The target was a transcriptional repressor from Bacteroidales.

Target sequence: MQTYSFTTQEILDTLSEGGVKPSAQRIAILRYLMENRIHPTVDEIFKSLQPTNPTLSRTTVYNTLRLLAAACIIRCIETGGGDGVRWDYSQHDHAHFLCASCGKVTDIDYNDASPSFVIPPKGYIVHSTDVIFKGLCPLCSEAV

Starting binder: GPPPPERFQFALDMTEPDGVEISKKIDVTFKTPEQKREFEAFMRREAARRRAEGVLASVRPTLFEDLAAN

Computed backbone of the complex, before any changes:
């Protein structure tokens, strides 16, 4: 099991690179994402942080995530339909796999030269590209 | 004056002939509405190319734009 640990200065530097003013709640939310690469939902982040951040609201978590995503610090992973949004801290492009049964999102490698990969034309300001595969993970596939 | 640059997200949703579902999301900023129209046309051409290969393919804007409106 791989775990990550970051100093407060590293969190602050990451916020500064995106032009985001720090606050205790912004630091806590970003640290959670940087240290926990589990592609959490808003509810998962909120429930994990609320015990040590009692004034934190679910709305504040969501608005902070949108701010961080707009700053290109984190990514929003859409699972289709627009309801099951997950959040990811990553410094490089990679694909995601969404299990339709359990909802788990995992990172997978993919070949950018794949015929199914869309290459934007030159001259556009492209912030990120994401590829999501949807199906059943090995555990859920075996439980069928 | 000209409208400010806008950031949009688009998805190309695909279902391969074998049933595999793939969604590709692109996060992009346009300097002009003409740039956006050109990019949308590019995305539609890519979807049409995939459909000619037997892929169910469509282009949609994503929730990021809708959430910004709240």
């Amino acid at each position: 099991m791989q775990t990550y640990s970051f100093t407060t200065q590293e969190i602050l530097d990451t916020l500064s690179e995106g032009g985001v003013k720090p606050s205790a709640q912004r630091i806590a939310i970003l640290r959670y994402l940087m240290e926990n690469r589990i592609h959490p939902t808003v509810d998962e982040i909120f429930k994990s942080l609320q015990p040590t951040n009692p004034t934190l609201s679910r709305t504040t978590v969501y608005n902070t995530l949108r701010l961080l995503a707009a700053a290109c610090i984190i990514r929003c992973i859409e699972t289709g339909g627009g309801d099951g949004v997950r959040w990811d801290y990553s410094q490089h492009d990679h694909a995601h796999f969404l299990c339709a049964s359990c909802g788990k999102v995992t990172d997978i490698d993919y070949n950018d030269a794949s015929p199914s990969f869309v290459i934007p034309p030159k001259g556009y300001i492209v912030h990120s590209t994401d590829v999501i595969f949807k199906g059943l993970c090995p555990l859920c596939s075996e439980a069928v | 004056g000209p409208p400010p640059p806008e950031r949009f997200q688009f998805a190309l949703d695909m279902t391969e002939p074998d049933g595999v579902e793939i969604s590709k999301k692109i996060d992009v900023t346009f300097k002009t509405p003409e740039q956006k129209r050109e990019f949308e046309a590019f995305m539609r051409r890519e979807a049409a190319r995939r459909r000619a290969e037997g892929v169910l393919a469509s282009v949609r804007p994503t929730l990021f734009e809708d959430l910004a409106a709240n």

All structures and outcomes here were computed, and they describe predicted interface quality without experimental support.

The first mutant combined Glu38 to Phe with Arg60 to Tyr, and it underperformed the starting design in silico. Glu38, in the binder's first helix, had only grazed target Tyr124, while Arg60, in its third strand, had formed a salt bridge with target Glu78. The mutant could not be placed reliably on the target. Losing the bridge may have mattered, but neither swap was tested alone.

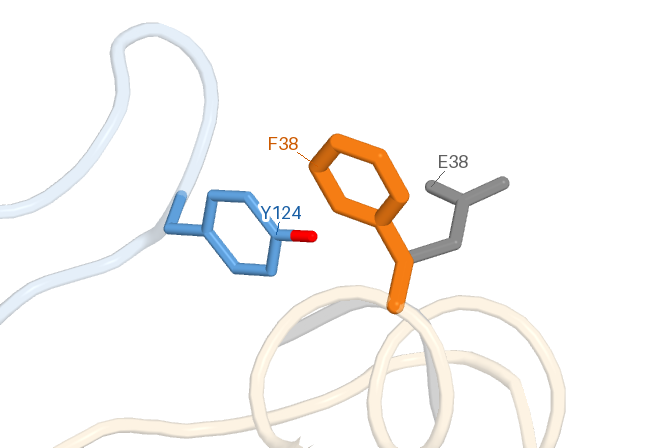
Glu38 to Phe near target Tyr124, with the old side chain gray, the new one orange and the target blue. These views use one predicted model apiece and draw its polar contacts as dashes; the discussion ignores those that don't recur across predictions.

Asn70 to Gln, at the binder's C-terminus, greatly improved the modelled interface. Asparagine had made no lasting contact, whereas glutamine, one methylene longer, rested against target Val85. Binder Lys25 also gained a hydrogen bond to the backbone of target Glu78 and packing against target Ile132. The extra reach may have helped anchor the tail. This mutant became the working design.

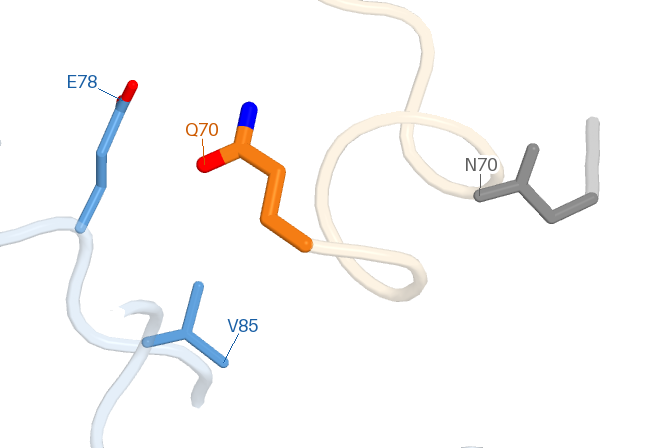
Asn70 to Gln with target Glu78 and Val85, the old binder superimposed on the new pose.

Lys25 to Glu was strongly disfavored by the calculation. From the second strand, lysine had paired backbones with target Asp130, lain against Ile132 and formed a salt bridge with Glu78. No dependable pose remained, plausibly because those acidic target residues repelled the new carboxylate.

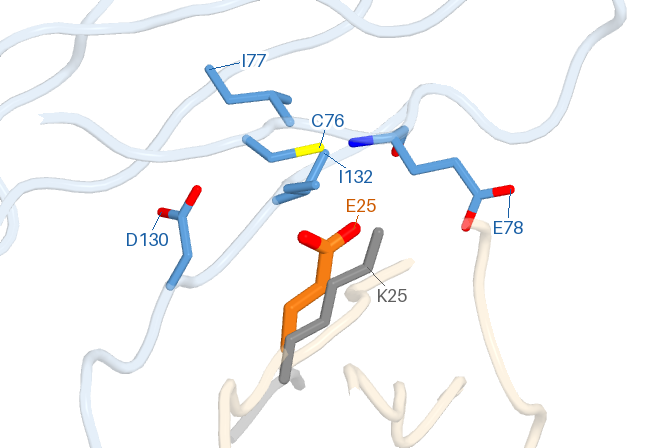
Lys25 to Glu among target Cys76, Ile77, Glu78, Asp130 and Ile132.

Asp27 to Ser with Glu38 to Leu had a large negative predicted effect. Serine kept the second strand's backbone bonds to target His127 and Ser128 but lost the packing on His127. Leu38, like glutamate, scarcely reached target Tyr124. Binder Lys25 also lost its hydrogen bond to target Glu78 and its contact with Ile132. The cost could not be assigned to either swap.

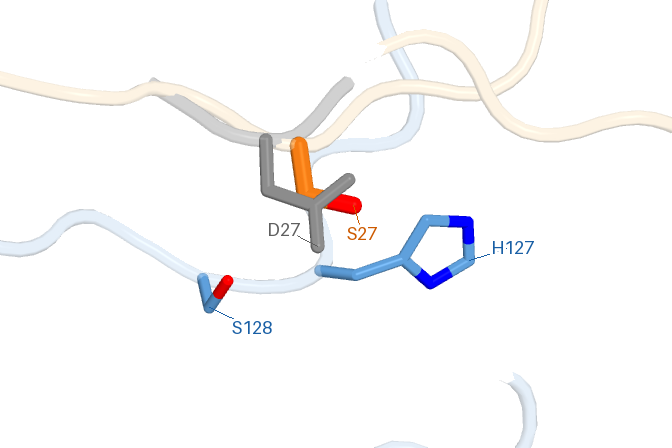
Asp27 to Ser beside target His127 and Ser128.

With Ser23 to Asn and Gln35 to Gly, the modelled interface deteriorated sharply. Position 23, in the second strand, kept its backbone pairing with target Ile132. Gln35, in the first helix, had hydrogen-bonded to target Gly123 and Tyr124, which glycine only brushed. Glycine may also have loosened the helix, although its share was not isolated.

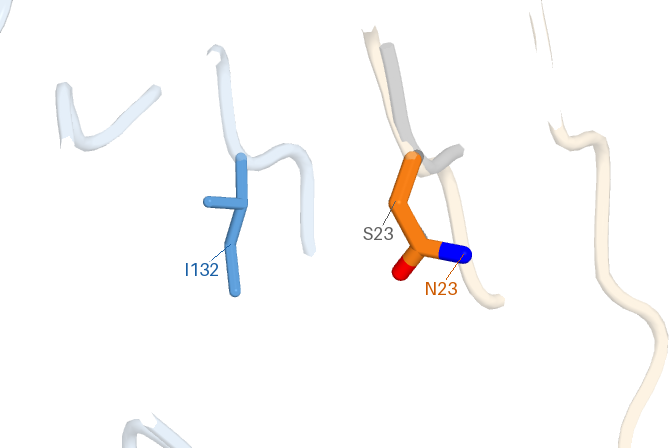
Ser23 to Asn beside target Ile132.

Phe39 to Tyr underperformed badly in silico. This first-helix ring still lay against target Tyr124 and now met Pro120, but its backbone hydrogen bond to Tyr124 disappeared, and contacts around target Phe117 rearranged. The added hydroxyl may have fitted poorly in this largely nonpolar patch.

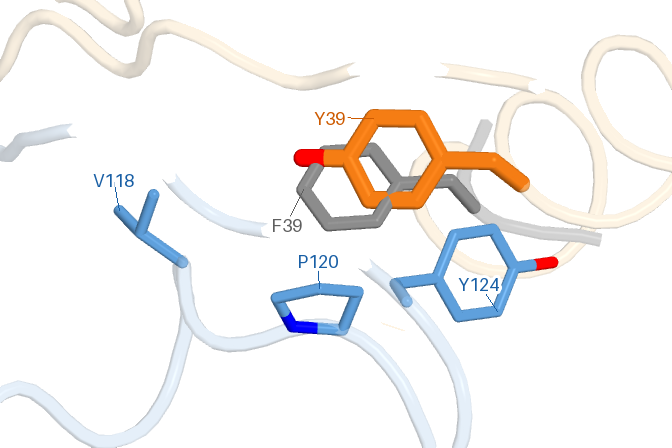
Phe39 to Tyr with target Val118, Pro120 and Tyr124.

The calculation heavily disfavored Ala69 to Leu, in the binder's second helix. The alanine backbone had hydrogen-bonded to target Tyr62, which leucine hardly met, and binder Lys25 lost its salt bridge with target Glu78. The bulkier side chain perhaps displaced the end of the helix.

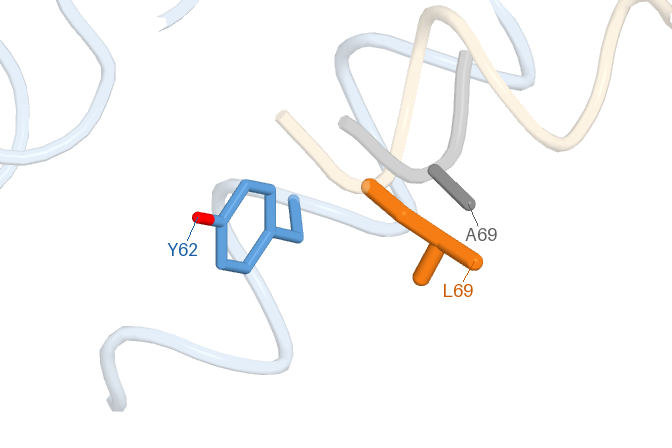
Binder Ala69 to Leu near target Tyr62.

For Thr29 to Ile, the predicted effect was strongly negative. Threonine, in the second strand, had paired backbones with target Ile125, nestled against Ile125 and His127, and hydrogen-bonded to His127. The mutant gave no trustworthy pose. Since both side chains are beta-branched, the missing hydroxyl or the added bulk was a likely cause.

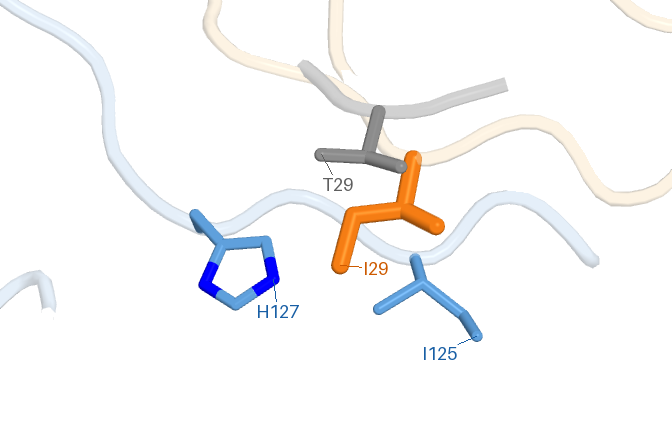
Thr29 to Ile beside target Ile125 and His127.

Phe39 to Val made the modelled interface deteriorate severely. Phenylalanine had leaned on target Tyr124, whereas the valine mutant could not be positioned with confidence. Valine was probably too short to replace the ring, and it is also less suited to a helix.

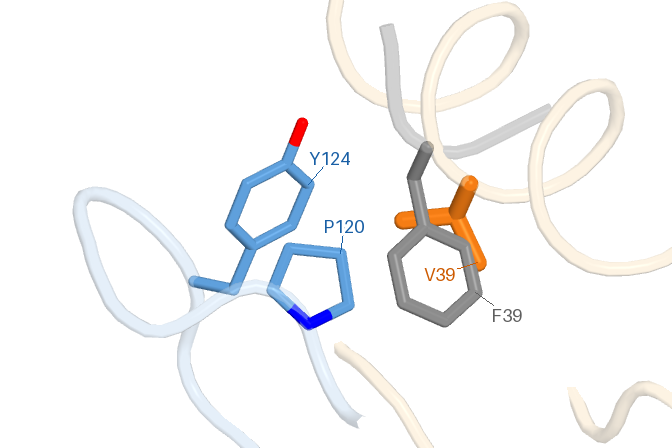
Phe39 to Val with target Pro120 and Tyr124.

Gln35 to Leu left the predicted interface quality essentially unchanged. Leucine gave up the hydrogen bond to target Gly123, but packed against Gly123 and Tyr124 and kept its backbone bond to Tyr124. Nonpolar contact apparently compensated for the polar one. The swap was not carried forward.

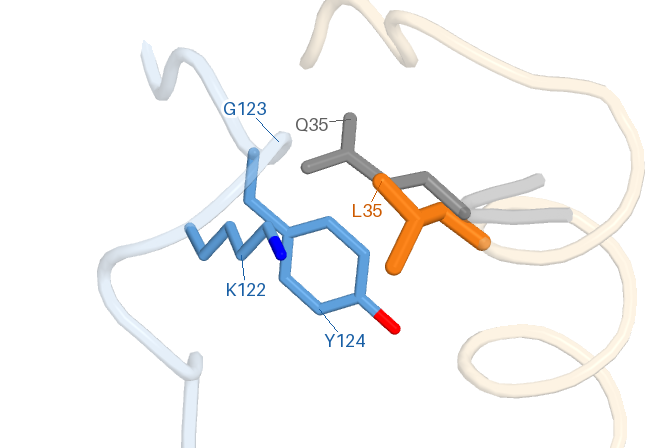
Gln35 to Leu near target Lys122, Gly123 and Tyr124.

Ile26 to Arg underperformed the working design by a wide margin in silico. This second-strand isoleucine had sat against target Phe117, Val118 and Thr129, and no reliable pose was found with arginine. A long, charged side chain was presumably hard to accommodate on that mostly hydrophobic surface.

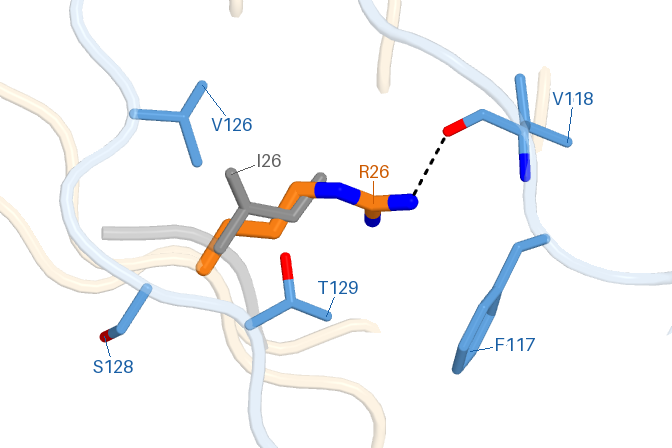
Ile26 to Arg among target Phe117, Val118, Val126, Ser128 and Thr129.

Gln9 to Arg together with Val20 to Leu was favored by the calculation. In the first strand, glutamine had only skimmed target Glu78, whereas arginine formed a salt bridge with it and hydrogen-bonded to the backbone of target Cys76. In the second strand, leucine reached target Phe133, where valine had made no stable contact. Either charge pairing or hydrophobic packing could have supplied the gain, and both swaps entered the working design.

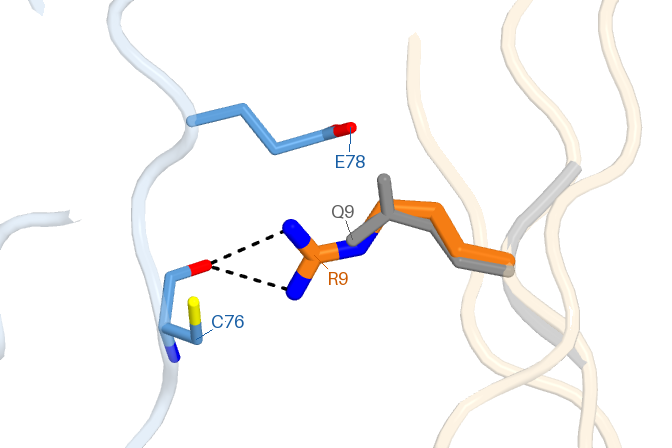
Gln9 to Arg with target Cys76 and Glu78.

Ala68 to Leu outperformed that design in silico and was kept. Both residues, in the second helix, packed against target Arg66 and Trp87 and made a backbone hydrogen bond to Tyr62. The unchanged partners did not explain the gain, though leucine may have filled the space more completely.

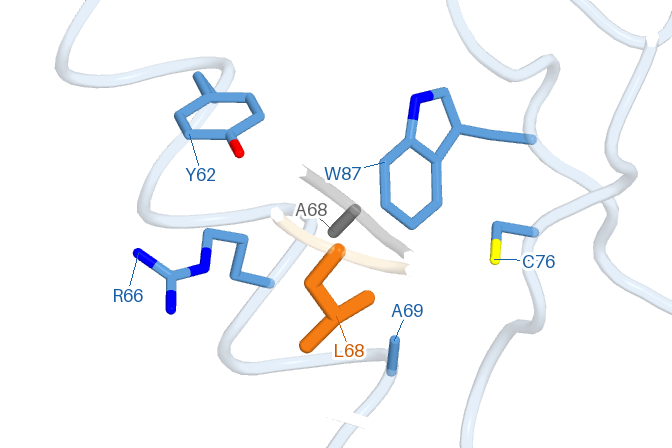
Ala68 to Leu among target Tyr62, Arg66, Ala69, Cys76 and Trp87.

Ser23 to Asn with Thr29 to Glu had a negative predicted effect. Both positions kept their backbone pairing, and Glu29 still hydrogen-bonded to target His127 but no longer packed against it. The backbones of binder Gln35 and Phe39 lost their bonds to target Tyr124, suggesting that the helix had shifted. Neither swap could be singled out.

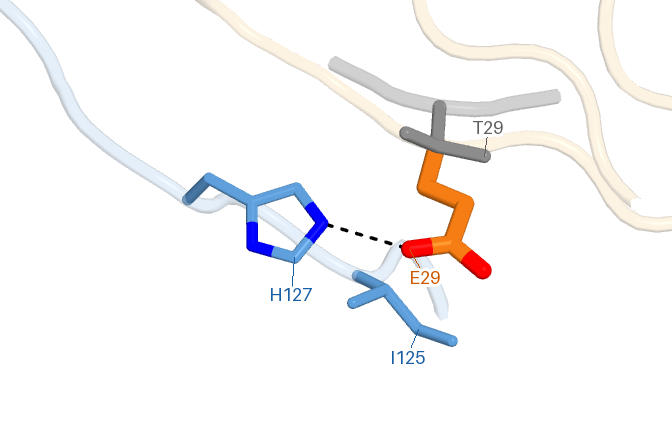
Thr29 to Glu beside target Ile125 and His127.

The modelled interface deteriorated greatly with Phe39 to Glu. The ring had rested on target Pro120 and Tyr124, and without it no credible pose emerged. Alongside the tyrosine and valine results, this suggested a need for a large, wholly nonpolar side chain.

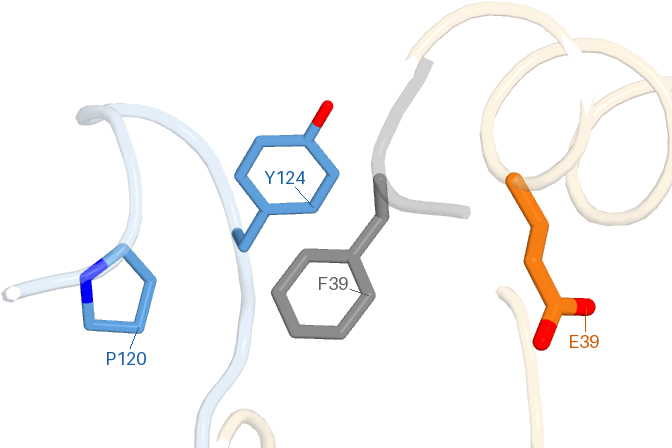
Phe39 to Glu with target Pro120 and Tyr124, the mutant superimposed on the earlier design's pose.

Asp27 to Leu combined with Phe64 to Asp was strongly disfavored by the calculation. Leu27 kept the backbone pairing and touched target Cys72 and His127, but lost a further hydrogen bond to Ser128. In the second helix, Phe64 had covered target Ala69 and Ala70, while aspartate found no consistent partner. Binder Arg9 also lost its links to target Cys76 and Glu78. Uncovering the alanines was a plausible cost, but the swaps were not separated.

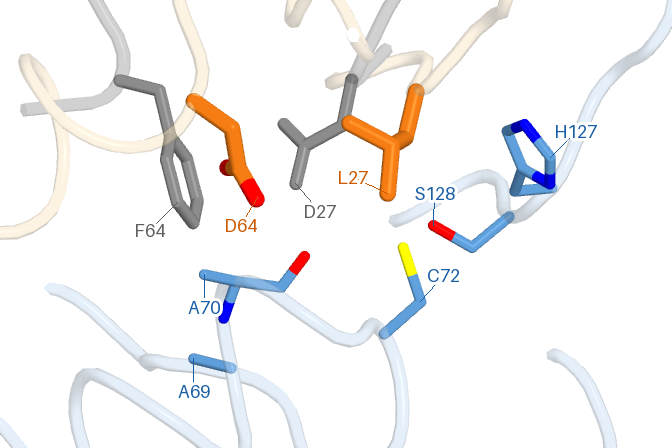
Asp27 to Leu and Phe64 to Asp with target Ala69, Ala70, Cys72, His127 and Ser128.

The best design carried Gln9 to Arg, Val20 to Leu, Ala68 to Leu and Asn70 to Gln. It far outperformed the start in silico, and its interface was predicted with confidence.

Final binder: GPPPPERFRFALDMTEPDGLEISKKIDVTFKTPEQKREFEAFMRREAARRRAEGVLASVRPTLFEDLLAQ

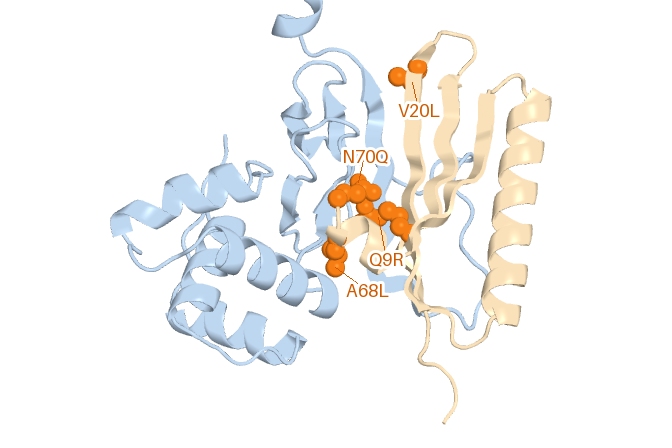
The final complex, with the target pale blue, the binder pale orange and side chains that differ from the start as orange spheres.

Overall, the predictions favored a binder whose second strand paired, through the backbones of residues 21, 23, 25, 27 and 29, with the target strand from Ile125 to Lys134. Along that binder strand they preferred hydrophobic Ile26 and small, polar Thr29, with Leu20 reaching target Phe133. They favored positive charge around target Glu78, supplied by binder Arg9, Lys25 and Arg60, and a nonpolar ring at binder position 39 against target Pro120 and Tyr124. Binder position 35 accepted glutamine or leucine. Near the binder's C-terminus, the preferred arrangement placed Phe64 over the target's alanines, Leu68 against target Arg66 and Trp87, and Gln70 on target Val85.

The single swaps to avoid, by these predictions, were an acid at binder position 25, arginine at 26, isoleucine at 29, leucine at 69, and tyrosine, valine or glutamate at 39. Glycine at 35 and the replacements of Ser23, Asp27, Glu38, Arg60 and Phe64 were disfavored only in pairs, so their individual costs remained uncertain.